# Designing a minibinder for a head-to-tail adaptor

The target is a head-to-tail adaptor protein, or possibly one domain of it.

Target sequence: MTETERIRAALRISHTDADEEITQTIAAAKADMEAVGIRQQPEMDPLVMFCVELFCKSAFDFGGDKDWYQKRYRMLRDNMATMQKYQEGGVSGV

Starting binder, 64 residues: SEKEYKEAKAEHEKKNKELAKLLMELKYDDPEWERKVDKAFDEFVEANNKALKKKAELEKELAQ

Predicted complex (target, then binder):
């Protein structure tokens, strides 16, 4: 299961017409996470994917609850940034 | 105290594991699962904030 396929399922979308937008939104979420110091992790890290999910649900206004998902995204993102695991990154060669 | 920080850090790790386990179930069509995830998320955040508070208190104690 790809990240895009997982987020499509989380958004409860049964077709692939929005996949390009979903892929771009995932990339935007990861870029925002990198900007606050969250280092890249192995694929499908549970908290990374949950953080991406919250970002995407906000971006797509899932259930009409855009602001609620935005607040929870920021809360998780900021908490992850304080964790040593996410400060060190899982793909660093050093 | 160092004991308080270690206890808070251990609780945070426990909540992290509980949240991660729930997230890996991927039950997006189950409202009960979503409620459990929301509760586990709130507990994870609270535990992390407590651990950070105890860490800051310990650092002040060690600087004195």
């Amino acid at each position: 299961m790809t990240e895009t396929e997982r987020i499509r399922a989380a958004l409860r979308i049964s077709h692939t017409d929005a996949d390009e937008e979903i892929t771009q939104t995932i990339a935007a979420a990861k870029a925002d996470m990198e900007a606050v110091g969250i280092r890249q992790q192995p694929e499908m890290d549970p908290l990374v994917m949950f953080c991406v999910e919250l970002f995407c649900k906000s971006a797509f206004d899932f259930g009409g609850d855009k602001d609620w998902y935005q607040k929870r995204y920021r809360m998780l993102r900021d908490n992850m940034a304080t964790m040593q695991k996410y400060q060190e990154g899982g793909v660093s060669g050093v | 105290s160092e004991k308080e920080y270690k206890e808070a850090k251990a609780e945070h790790e426990k909540k992290n594991k509980e949240l991660a386990k729930l997230l890996m179930e991927l039950k997006y069509d189950d409202p009960e699962w979503e409620r459990k995830v929301d509760k586990a998320f709130d507990e994870f955040v609270e535990a992390n904030n407590k651990a950070l508070k105890k860490k800051a208190e310990l650092e002040k104690e060690l600087a004195q």

The target's site is mostly helical. It includes a nonpolar surface made of P46, L47, F50, M75, L76 and M83, along with polar groups such as R6, R12, E53, R72, N79 and T82. The binder meets it with two helices and the loop between them. All structures and binding effects described here are computed, not measured. Mutations are always in the binder, and each candidate is built from the running best and compared with it.

## 1. Positions 20 and 41

The first candidate changes A to I at position 20 and F to Q at position 41. A20, in the first helix, touches the target's P46. F41, in the second, lies against the target's F50, R72, M75 and L76.

The predicted effect is strongly negative, and no reliable binding pose emerges. A polar amide probably suits this greasy patch poorly, though the bulkier isoleucine may also contribute. The starting design remains the running best.

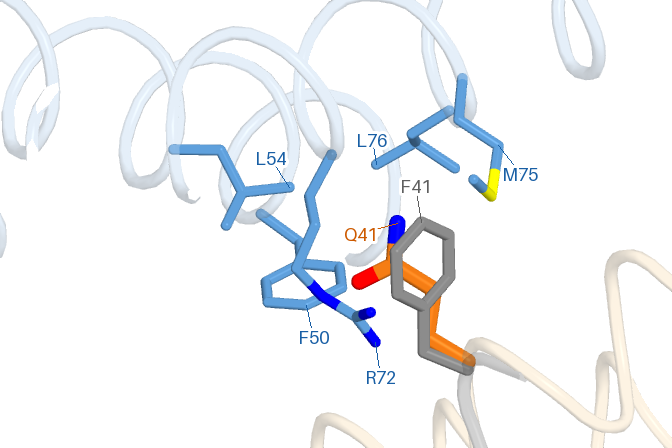
F to Q at position 41, overlaid on the earlier pose near target F50, R72, M75 and L76, with the old side chain gray, the new one orange and target residues blue. Dashes in these pictures mark polar contacts in a single prediction; a bond that most other predictions lack is treated as absent in the text.

## 2. Positions 41 and 49

Here the mutations are F to Y at position 41, on that same patch, and N to S at position 49, where asparagine only grazes the target's N79.

Predicted affinity is much lower, so neither is kept. Y41 retains phenylalanine's partners and hydrogen bonds to the backbone of target R72, S49 still grazes N79, and binder D38 gains a salt bridge to R72. These contacts do not explain the drop, although burying a hydroxyl could be costly.

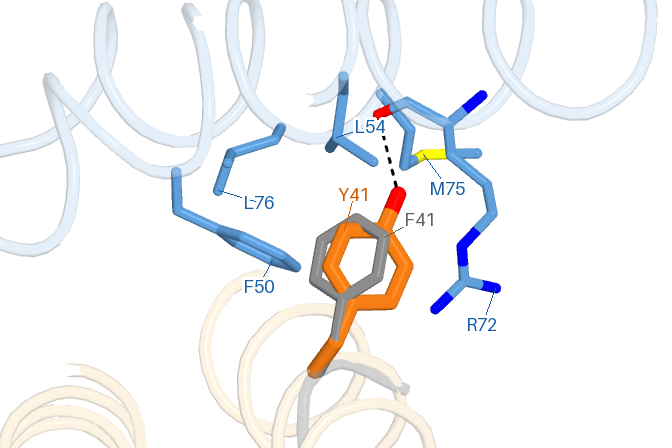
F to Y at position 41, with target F50, L54, R72, M75 and L76.

## 3. Positions 29 and 34

This candidate changes D to G at position 29 and E to I at position 34. D29, in the loop, brushes the target's R12, while E34, in the second helix, forms a salt bridge with it.

The pair is predicted to improve binding and joins the running best. G29 still brushes R12, I34 has no lasting target contact, and the backbone of binder Y28 loses its hydrogen bond to R12. Lost contacts do not account for a gain, but glycine may let the loop settle more comfortably.

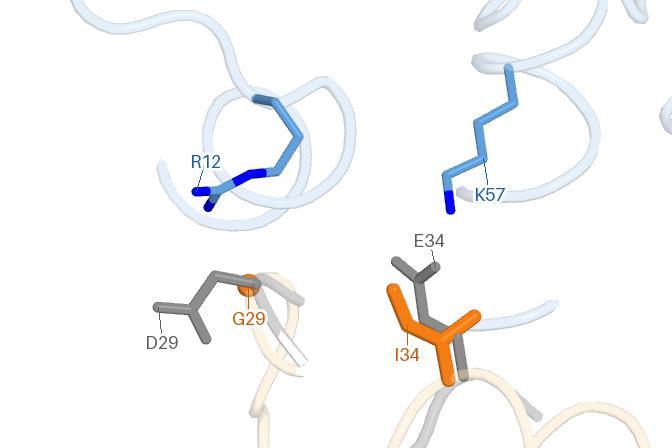
E to I at position 34 and D to G at position 29, with target R12 and K57.

## 4. Positions 23 and 41

Next come L to M at position 23 and F to W at position 41. L23, in the first helix, rests on the target's P46 and F50, and F41 meets F50 as well as R72, M75 and L76.

The mutations are predicted to diminish binding sharply and are dropped. The model finds no convincing pose. Both replacements are hydrophobic, so shape is the likelier problem: tryptophan may be too large, or methionine a poor fit.

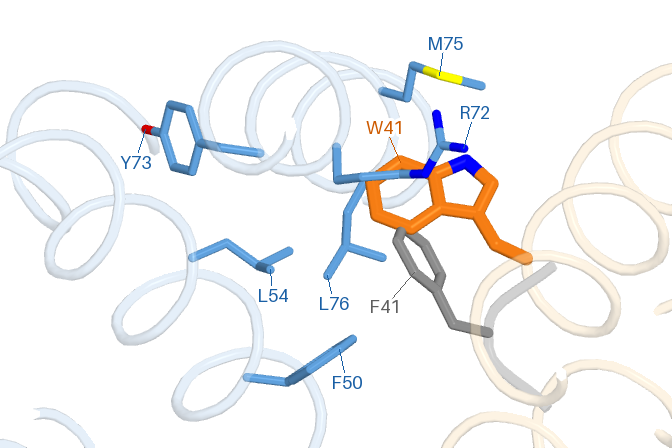
F to W at position 41, with target F50, L54, R72, Y73, M75 and L76.

## 5. Positions 42 and 48

This candidate changes D to E at position 42 and N to D at position 48. D42 forms a salt bridge with the target's R72, and N48 hydrogen bonds to the target's N79 and T82.

Predicted affinity is far lower, with no dependable pose, and the running best stands. Similar residues are not always interchangeable. Aspartate lacks asparagine's hydrogen bond donor and adds a charge, while glutamate's extra carbon could misplace the salt bridge.

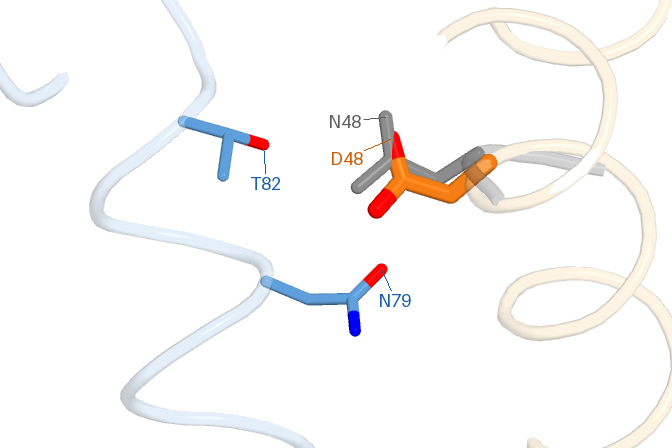
N to D at position 48, overlaid on the earlier pose with target N79 and T82.

## 6. Positions 23 and 41

The mutations are L to V at position 23 and F to L at position 41. The old residues both touch the target's F50, with L23 also reaching P46 and F41 reaching R72, M75 and L76.

The predicted effect is strongly negative, and both are set aside. No trustworthy pose results. Shrinking two side chains may leave F50 poorly covered, but this pair cannot show which mutation matters more.

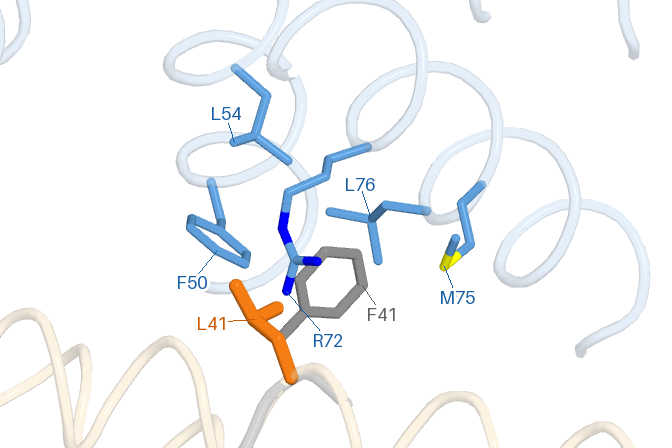
F to L at position 41, overlaid on the earlier pose with target F50, L54, R72, M75 and L76.

## 7. Positions 41 and 45

Now F to L at position 41 is paired with V to A at position 45. F41 occupies the patch around the target's F50 and L76. V45, one helical turn along, touches the target's M75 and N79.

This combination is predicted to boost binding and becomes the running best. L41 keeps all of phenylalanine's partners, A45 touches only M75, and binder F44 now reaches N79. Smaller side chains may let the helix seat better. Leucine can evidently serve at position 41, which casts suspicion on V23 in candidate 6, although that design also lacks A45.

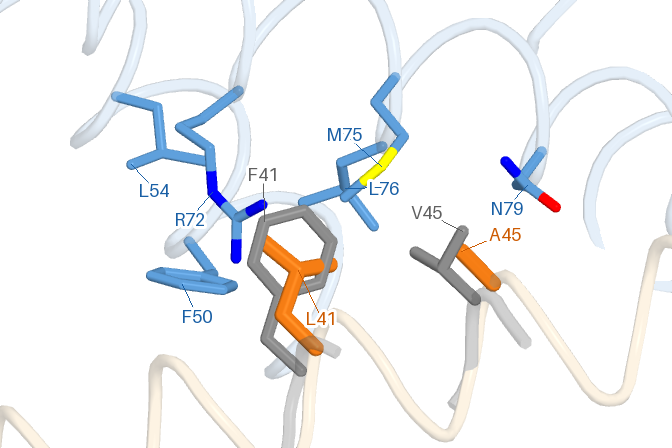
F to L at position 41 and V to A at position 45, with target F50, L54, R72, M75, L76 and N79.

## 8. Positions 24 and 41

This candidate changes M to L at position 24 and L to E at position 41. M24 touches the target's P46, and L41 covers the target's F50, R72, M75 and L76.

The pair is predicted to impair binding severely and is discarded. No credible pose is found. Even with R72 nearby, a carboxylate among nonpolar side chains would probably be costly to strip of water. The role of L24 remains unresolved.

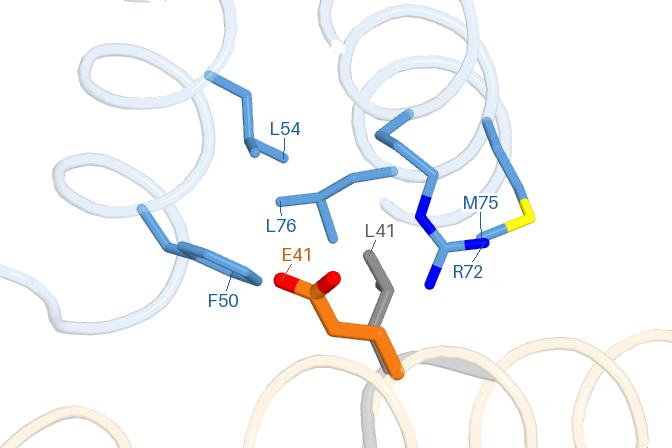
L to E at position 41, overlaid on the earlier pose with target F50, L54, R72, M75 and L76.

## 9. Positions 23 and 28

Here the mutations are L to V at position 23 and Y to L at position 28. L23 contacts the target's P46 and F50. Y28, in the loop, lies against the target's R6, A9, A10 and E53 and hydrogen bonds to E53.

Predicted affinity is much lower, so the running best is unchanged. The binder has no reliable pose. Leucine offers neither tyrosine's broad ring nor its hydroxyl, but V23 is again a suspect.

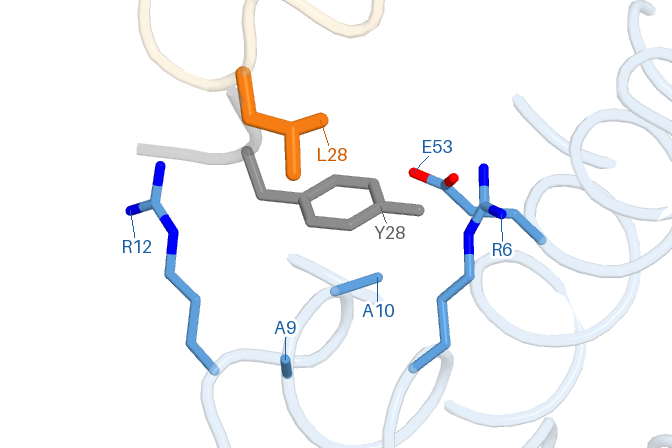
Y to L at position 28, with target R6, A9, A10, R12 and E53.

## 10. Positions 20 and 49

This candidate changes A to V at position 20 and N to Q at position 49. A20 touches the target's P46, and N49 scarcely reaches the target's N79.

The predicted effect is positive, and both mutations are carried forward. V20 contacts L47 as well as P46, Q49 hydrogen bonds to N79, and binder N48 adds a bond to the N79 backbone. Meanwhile, binder L23 leaves P46, F44 leaves N79, and Y28 loses its bond to E53. The extra reach of either new side chain could explain the gain.

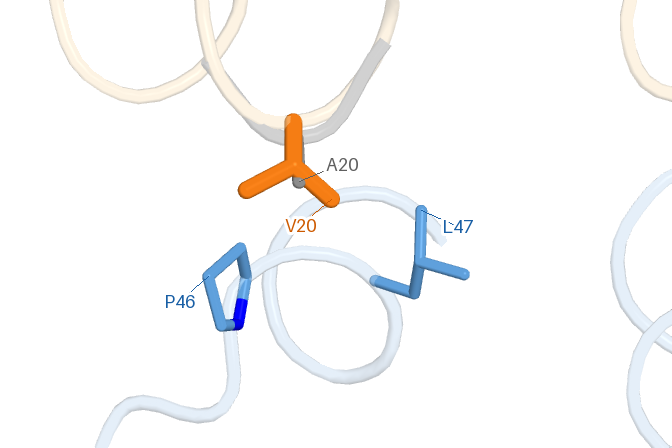
A to V at position 20, with target P46 and L47.

## 11. Positions 38 and 52

Next are D to P at position 38 and L to N at position 52, both in the second helix. The backbone of D38 hydrogen bonds to the target's R72, and L52 rests on the target's T82.

These mutations are predicted to diminish binding greatly and are not kept. P38 touches target W68 instead, N52 hydrogen bonds to T82, and binder W33 reaches F50. However, binder M24, L26 and Q49 lose their links to P46, R6 and N79, respectively. Proline lacks a backbone NH and may distort the helix, which would fit such scattered changes.

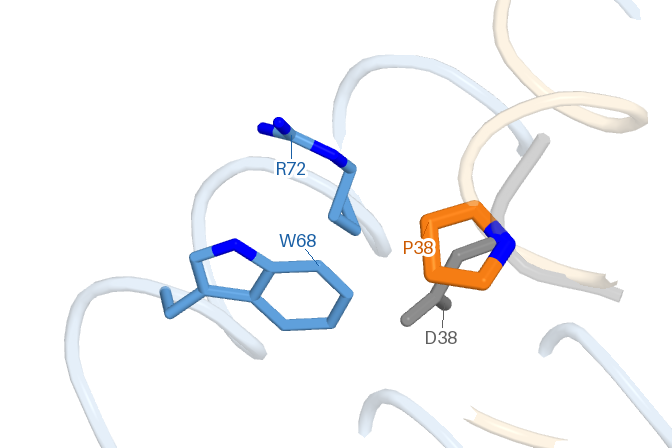
D to P at position 38, with target W68 and R72.

## 12. Positions 19 and 42

This candidate changes L to W at position 19 and D to H at position 42. L19, in the first helix, meets the target's L47, and D42 pairs with the target's R72.

The predicted effect is strongly negative, leaving the running best in place. No convincing pose appears. Tryptophan may crowd L47, and histidine cannot supply the negative charge that complements arginine.

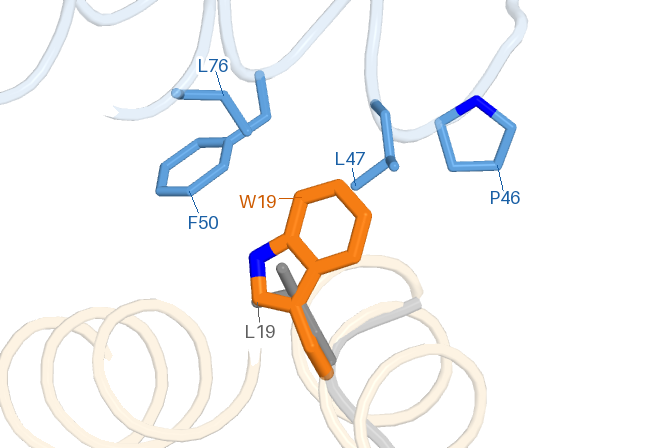
L to W at position 19, overlaid on the earlier pose with target P46, L47, F50 and L76.

## 13. Positions 19 and 23

The mutations are L to V at position 19 and L to I at position 23. These leucines touch the target's L47 and F50, respectively.

Predicted affinity is far lower, with no dependable pose, and both leucines stay. Valine and isoleucine branch next to the backbone, which makes them less favorable in helices and may keep them from filling the same space.

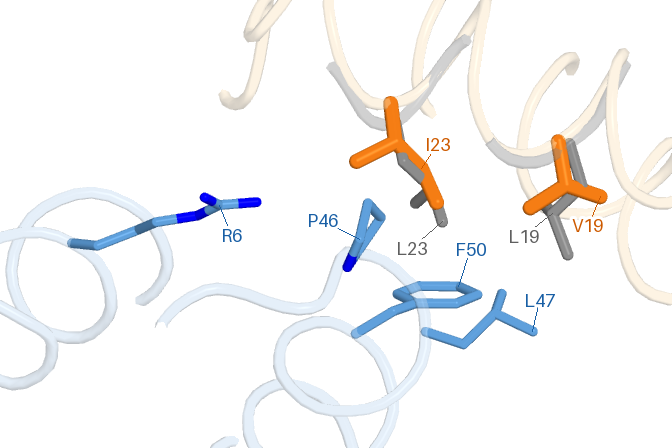
L to I at position 23 and L to V at position 19, overlaid on the earlier pose with target R6, P46, L47 and F50.

## 14. Positions 12 and 23

This candidate changes H to F at position 12 and L to F at position 23. H12, in the first helix, touches the target's M83, and L23 touches the target's F50.

The pair is predicted to impair binding substantially and is dropped. F12 keeps M83, while F23 spreads across target R6, P46, M49 and F50. Binder L19, Y28 and W33 gain contacts, but M24 loses P46, L26 loses R6 and L41 loses F50. The ring at position 23 may win its contacts by displacing its neighbors.

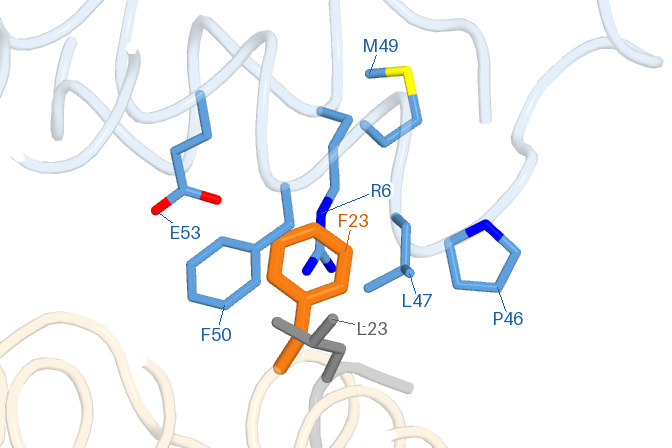
L to F at position 23, with target R6, P46, L47, M49, F50 and E53.

## 15. Positions 23 and 44

Here the mutations are L to W at position 23 and F to V at position 44. L23 sits on the target's F50, and F44, in the second helix, spans the target's L47, L76 and M83.

The predicted effect is strongly negative, so neither is adopted. W23 touches target R6, P46, M49 and F50 and hydrogen bonds to E53, while V44 reaches only N79. The pose shifts: binder H12 trades M83 for N79, N16 meets both, and M24 and L26 lose their contacts. Added bulk in one place and a gap in another probably unseat the binder.

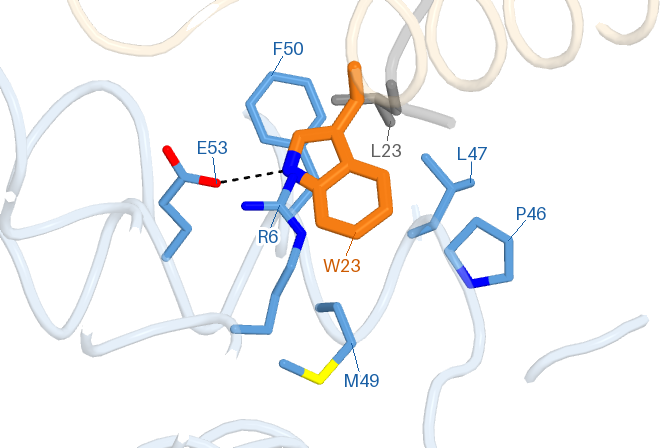
L to W at position 23, with target R6, P46, L47, M49, F50 and E53.

## 16. Positions 20 and 38

This candidate changes V to A at position 20 and D to N at position 38. V20 touches the target's P46 and L47, and D38 bonds through its backbone to the target's R72.

Predicted affinity is essentially unchanged, and the running best is retained. A20 loses L47, but binder L23 regains P46, perhaps compensating. N38 preserves the backbone bond, which needs no side-chain charge. This hints that Q49 matters more than V20 in candidate 10, though neither is tested alone.

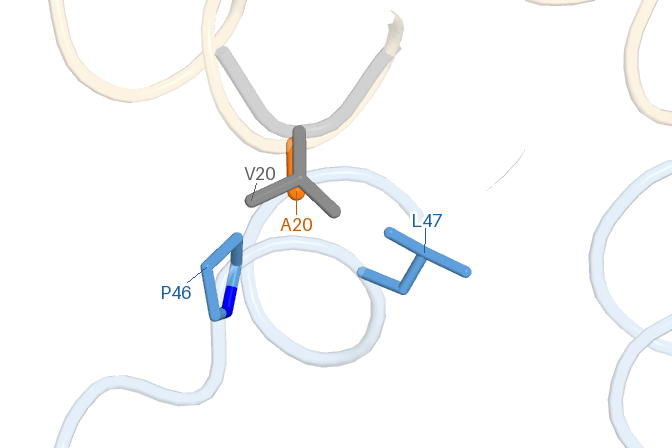
V to A at position 20, with target P46 and L47.

## The best design

Candidate 10 is the best overall, with a confidently modelled interface and much higher predicted affinity than the start. It carries V20, G29, I34, L41, A45 and Q49.

Final sequence: SEKEYKEAKAEHEKKNKELVKLLMELKYGDPEWIRKVDKALDEFAEANQKALKKKAELEKELAQ

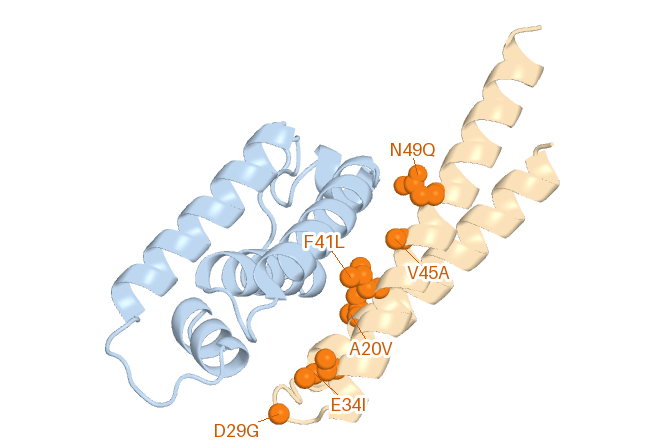
The final complex, with the target pale blue, the binder pale orange and side chains that differ from the start shown as orange spheres.

## What this target wants

Because the mutations come in pairs, preferences at single positions are inferences. The predictions favor a closely fitted hydrophobic center: binder L19 on target L47, L23 on F50, L41 among F50, R72, M75 and L76, and F44 across L47, L76 and M83. Leucine at position 41 is favored together with alanine at 45, and position 20 accepts alanine or valine.

Around that center, the predictions favor keeping binder Y28 against target A9, A10 and E53, D42 paired with R72, and the neutral amides N48 and Q49 bonded to N79, with N48 also reaching T82. The salt bridge to target R12 appears dispensable, as does the charge at binder position 38.

The predictions argue against polar, charged or oversized residues at position 41, replacing the leucines at 19 and 23, shrinking F44, and putting proline at 38. Large rings at position 23 reach more of the target, yet the designs carrying them are predicted to bind much less well, so fit appears to matter more than added contacts.